Mutating an antibody Fv against ISG20L2

The target is the exonuclease domain of human ISG20L2: PRKMVAIDCEMVGTGPKGHVSSLARCSIVNYNGDVLYDEYILPPCHIVDYRTRWSGIRKQHMVNATPFKIARGQILKILTGKIVVGHAIHNDFKALQYFHPKSLTRDTSHIPPLNRKADCPENATMSLKHLTKKLLNRDIQVGKSGHSSVEDAQATMELYKLVEVEWEEHLARNPP

The starting Fv, with heavy chain (HC) and light chain (LC) each numbered sequentially: VH: QVQLVQSGAEVKKPGASVKVSCKASGYTFTDYYMHWVRQAPGQGLEWVGWIDPDSGGTFYAQKFEGRVTMTRDTSISTAYMELSRLRSDDTAVYYCARGDYSFGYEFDLWGRGTLVTVSS VL: QAVLTQPPSVSGAPGQRVTISCTGSSSNIGAGYDVHWYQQLPGTAPKLLIYDNSNRPSGVPDRFSGSKSGTSASLAITGLQAEDEADYYCQSYDFSLEAWVFGGGTQLTVL

Every structure and binding outcome here is computed, and none is measured.

1. Introduced together, HC G57T and HC F103Y give a greatly improved predicted affinity. In CDR-H2, threonine rests against target Q97, where glycine has no stable contact. In CDR-H3, the ring at HC 103 shifts from target K102 to H90. Target K94 gains packing from HC Y33 but loses its salt bridge to HC D54, and LC D52 stops packing against target K102. Either mutation could be responsible for the gain, and both enter the baseline.

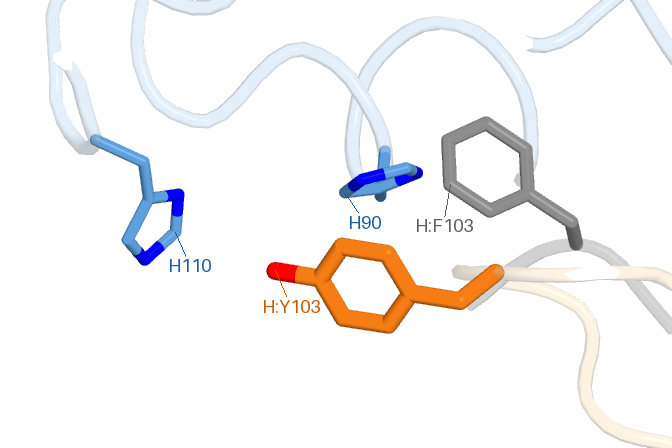
HC F103Y near target H90 and H110, with the old binder overlaid on the new pose, the old side chain gray, the new one orange and target residues blue. Only one of the repeated predictions is pictured each time, with dashes for its possible hydrogen bonds; the description keeps to bonds found in a majority of the models.

2. My guess from the prediction is that LC F95I weakens binding severely. The CDR-L3 phenylalanine lies against target T80, whereas the isoleucine mutant cannot be placed reliably on the target. A smaller, branched side chain may replace the ring poorly in this background, but there are no trustworthy new contacts to check. The baseline stays.

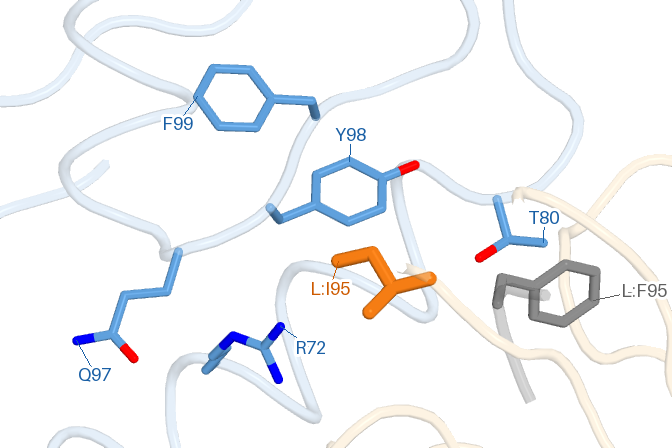
LC F95I with target R72, T80, Q97, Y98 and F99.

3. From what the model says, combining HC T28S, HC T57G and LC H36Y likely has little effect on binding. HC 28 and LC 36 make no consistent target contact before or after. The glycine gives up target Q97 and HC Y33 leaves target K94, but HC D54 regains its salt bridge to that lysine and HC Y103 forms a backbone hydrogen bond with target K102. These changes may cancel out, and the mutant is not kept.

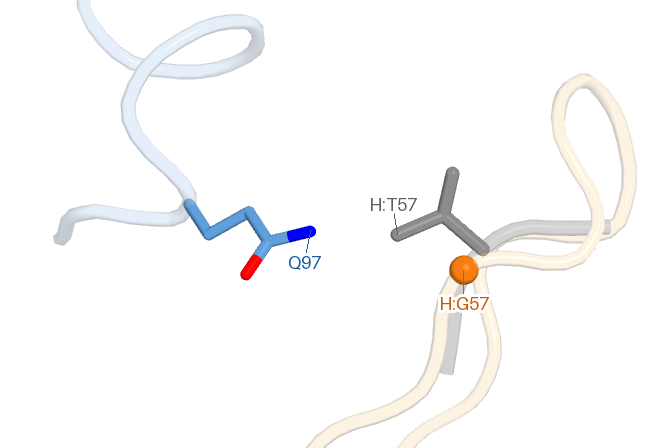
HC T57G beside target Q97.

4. With HC F59H, predicted affinity is roughly conserved. Phenylalanine only grazes target R72 and Q97, while the polar histidine ring hydrogen-bonds to Q97. HC Y101 also packs against target F93 and hydrogen-bonds to the backbone there and at H90. However, HC Y33 and HC W50 lose their packing against target K94 and Q97, respectively, which may offset the gains. The baseline retains phenylalanine.

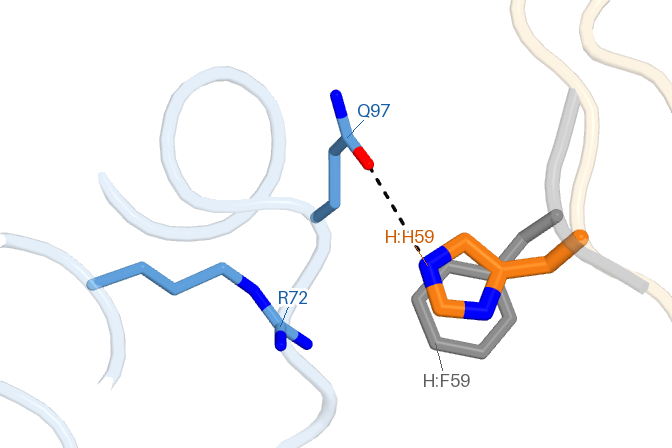
HC F59H with target R72 and Q97.

5. I expect that HC T57G, LC A31V and LC H36Y together leave binding about unchanged. Alanine skims target P101 and L104, and valine extends this to R2, T80 and G81 without settling against them. LC Y36 just reaches target K102, which also picks up HC Y103 and LC D52 contacts. The glycine loses target Q97, and target K94 swaps its salt bridge from HC D52 to HC D54. Glancing contacts and exchanged partners seem to add little, and nothing carries forward.

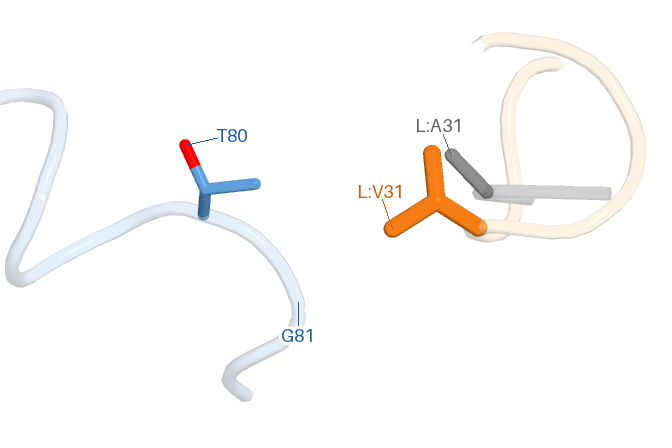
LC A31V near target T80 and G81.

6. From what the model says, LC H36Y alone probably diminishes binding. Histidine has no stable target contact, and the larger tyrosine only brushes target K102. HC Y33 loses target K94, while HC D54 regains its salt bridge there and HC Y103 hydrogen-bonds with target K102 and H110. These contacts do not explain the apparent decline. The baseline stands.

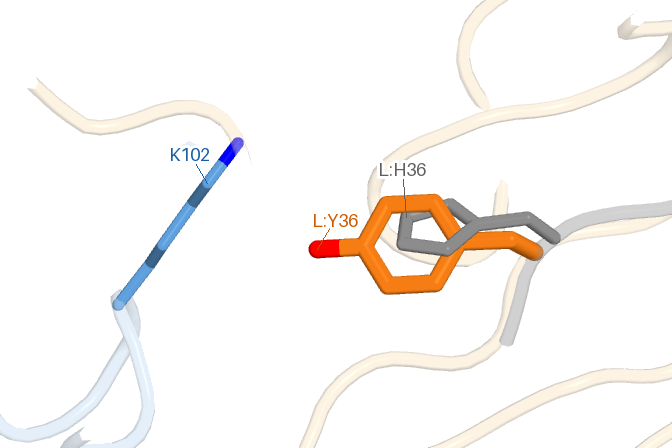
LC H36Y beside target K102.

7. Introduced into the binder, HC D31N, HC T57G and LC H36Y give a slightly improved predicted affinity. None of the new residues holds a target contact. The threonine's packing against target Q97 disappears, and the salt bridge from HC D54 to target K94 returns. Mutants 3 and 5 share HC T57G and LC H36Y without benefit, so removing the charge at HC 31 may help indirectly, although it is not tested alone. All three mutations enter the baseline.

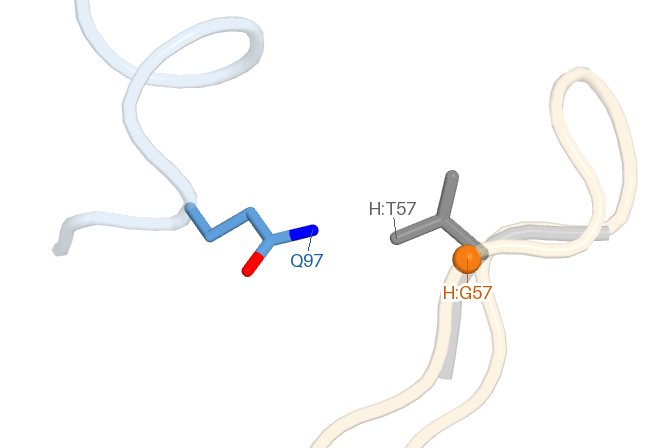
HC T57G with target Q97.

8. My reading of the prediction is that HC N31D with LC N53Y probably weakens binding. HC 31 has no lasting target contact in either form. In CDR-L2, asparagine grazes target P176, and tyrosine merely extends that light touch to P175. A penalty for restoring the aspartate would fit mutant 7, but the tyrosine could also be responsible. Neither mutation is kept.

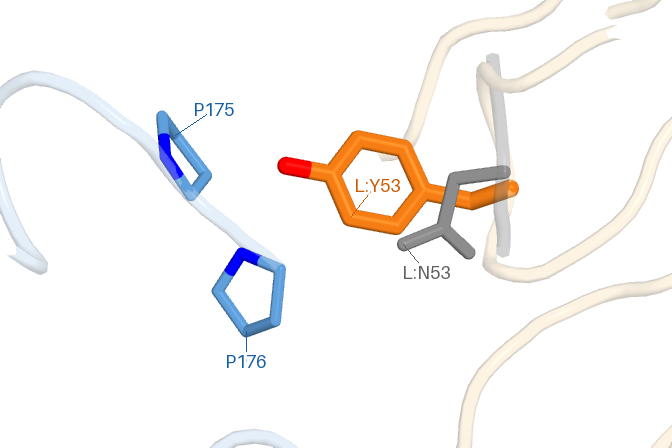
LC N53Y near target P175 and P176.

9. According to the model, HC S102A with LC F95I likely enhances binding slightly. Alanine sits against target H90 just as serine does, so the hydroxyl appears dispensable. At LC 95, packing moves from target T80 to Y98, a reasonable partner for a hydrophobic side chain. The same isoleucine fares very badly in mutant 2, which suggests that its effect depends on HC A102 or on the mutations adopted in between. This mutant becomes the baseline.

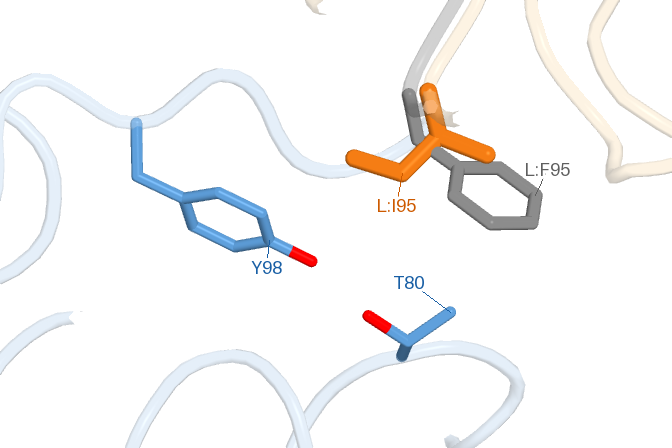
LC F95I with target T80 and Y98.

10. Introducing LC N55K leaves predicted affinity about the same. Asparagine lightly touches target P176, whereas lysine puts a positive charge near target K102. Elsewhere, HC Y101 gains a hydrogen bond to target K94. That may compensate for the repulsion, or the flexible lysines may simply tolerate each other. The mutation is not adopted.

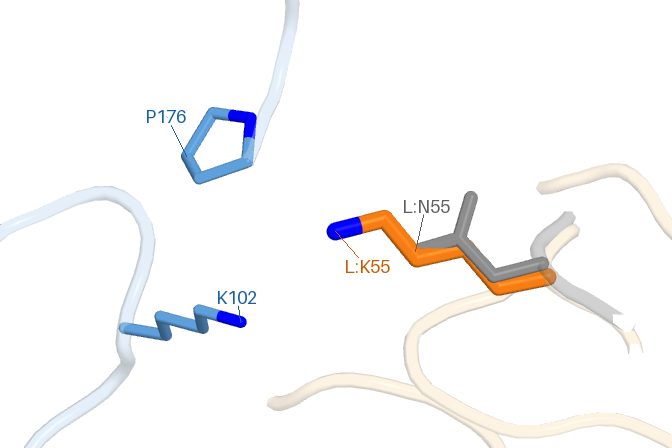
LC N55K near target K102 and P176.

11. My expectation is that HC W50Y leaves binding essentially unchanged. Tryptophan spans target Q97 and F99, while the smaller tyrosine covers only F99. Its neighbors appear to make up the difference: target Q97 now has a backbone hydrogen bond with HC T58 and packing from HC F59. HC Y101 also hydrogen-bonds to target K94. Either aromatic seems to serve, and the baseline keeps tryptophan.

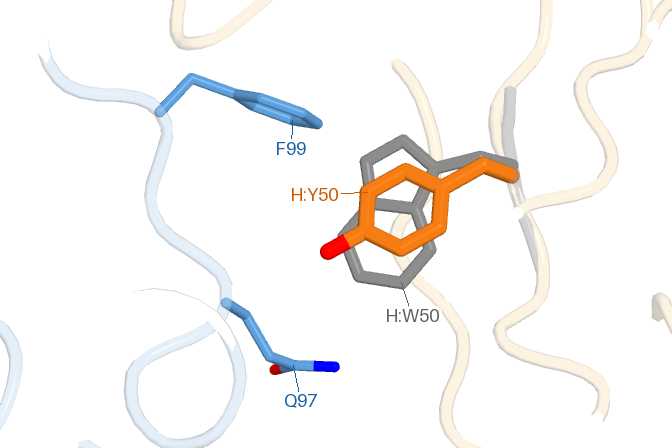
HC W50Y with target Q97 and F99.

12. From what the model says, LC G32A likely makes little difference to binding. The CDR-L1 glycine forms a backbone hydrogen bond with target S103, while alanine instead nestles against target P101 and L104. HC Y103 adds a hydrogen bond to target H90. This looks like an even trade between polar and nonpolar contact, and glycine stays.

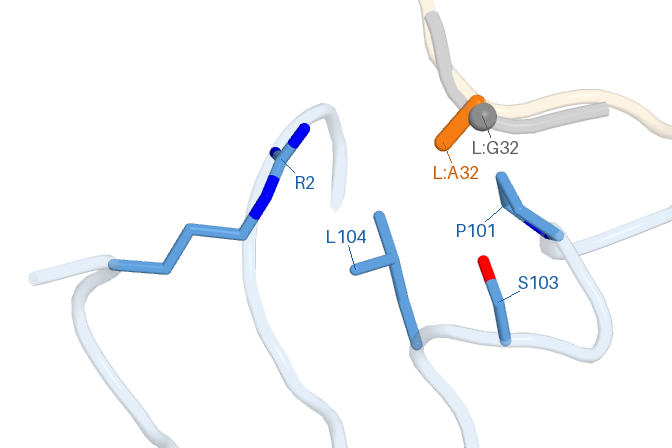
LC G32A among target R2, P101, S103 and L104.

13. Introduced together, HC A102S, LC D34E and LC S54N give a predicted affinity that is roughly conserved. Aspartate at LC 34 scarcely reaches target K102. Glutamate, a methylene longer, lies against target P101 and K102 and hydrogen-bonds to the backbone of K102 and S103. HC 102 stays against target H90, and LC 54 has no stable contact either way. HC Y101 and HC Y103 add hydrogen bonds to target K94 and H90, respectively. The contacts do not explain the lack of gain, and the baseline is unchanged.

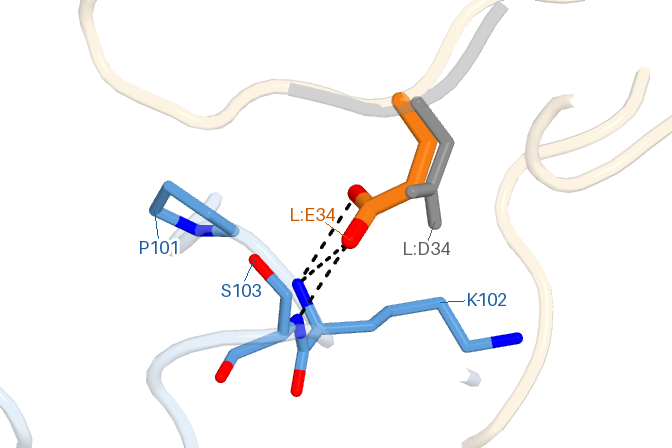
LC D34E with target P101, K102 and S103.

14. My guess from the model is that LC D34E with LC S54N strengthens binding slightly. Glutamate again packs and hydrogen-bonds along target P101 to S103, and HC Y105 gains packing against target K102. LC 54 remains uninvolved, so the glutamate's reach is the more plausible cause, though the mutations are never separated. This mutant differs from mutant 13 only at HC 102, pointing to a small preference for alanine there. Both mutations join the baseline.

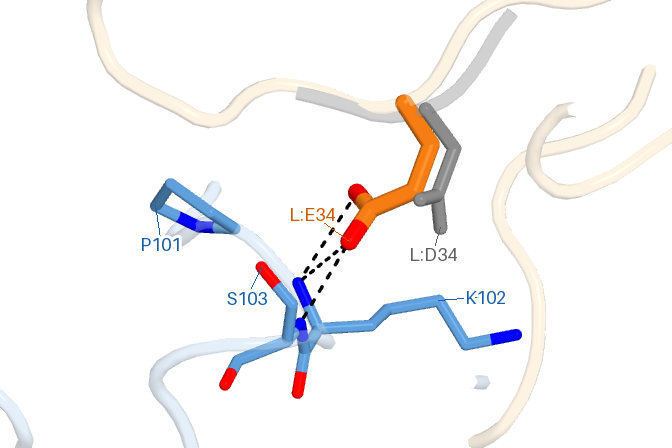
LC D34E beside target P101, K102 and S103.

15. The model indicates that HC D52W likely diminishes binding. Aspartate forms a salt bridge with target K94, whereas tryptophan can only lean against it. That lysine also loses its salt bridge to HC D54 and its packing with HC Y101, and HC Y103 loses its backbone hydrogen bond with target K102. A new salt bridge from HC D100 to target K102 and extra packing at target I89 and H100 apparently cannot compensate. The lysine seems to need a countercharge more than a bulky ring, and the mutation is dropped.

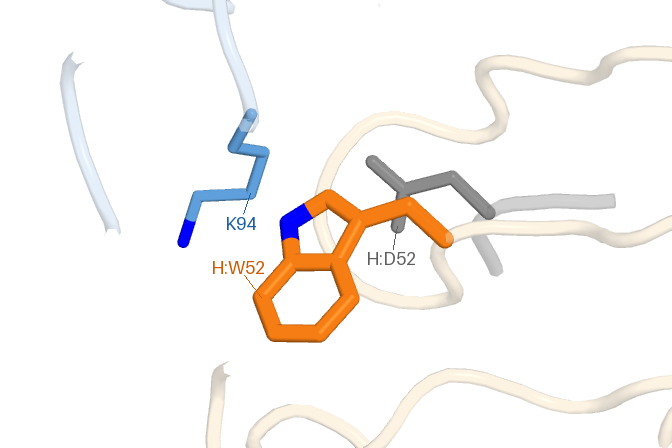
HC D52W beside target K94.

The best design overall is mutant 14, predicted to bind far better than the starting Fv. It carries HC D31N, S102A and F103Y, plus LC D34E, H36Y, S54N and F95I.

Its sequence is: VH: QVQLVQSGAEVKKPGASVKVSCKASGYTFTNYYMHWVRQAPGQGLEWVGWIDPDSGGTFYAQKFEGRVTMTRDTSISTAYMELSRLRSDDTAVYYCARGDYAYGYEFDLWGRGTLVTVSS VL: QAVLTQPPSVSGAPGQRVTISCTGSSSNIGAGYEVYWYQQLPGTAPKLLIYDNNNRPSGVPDRFSGSKSGTSASLAITGLQAEDEADYYCQSYDISLEAWVFGGGTQLTVL

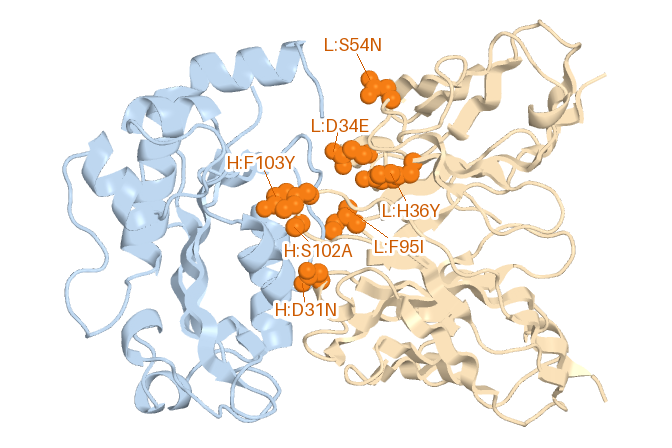
The whole final complex, with the target pale blue, the binder pale orange and side chains that differ from the start as orange spheres.

The predictions favor a binder that wraps the target loop from F99 to S103. Aromatic side chains at HC 33, 50 and 105 and LC 33, 93 and 100 surround target F99, although only HC 50 is varied, and it accepts tryptophan or tyrosine. Acidic residues meet the surrounding positive charges: HC D52 and D54 at target K94, LC D52 at target K102, and LC E98 at target R72.

Around that core, the best-predicted combination has tyrosine at HC 103 to hydrogen-bond with target H110, a small alanine at HC 102 against target H90, and glutamate at LC 34 to reach the loop's backbone. Neutral asparagine at HC 31 may also help. The predictions argue against trading the HC 52 acid for a bulky aromatic, and against assuming that LC F95I or LC H36Y will transfer between backgrounds. They give little reward for extra contacts that only graze the target or displace existing ones.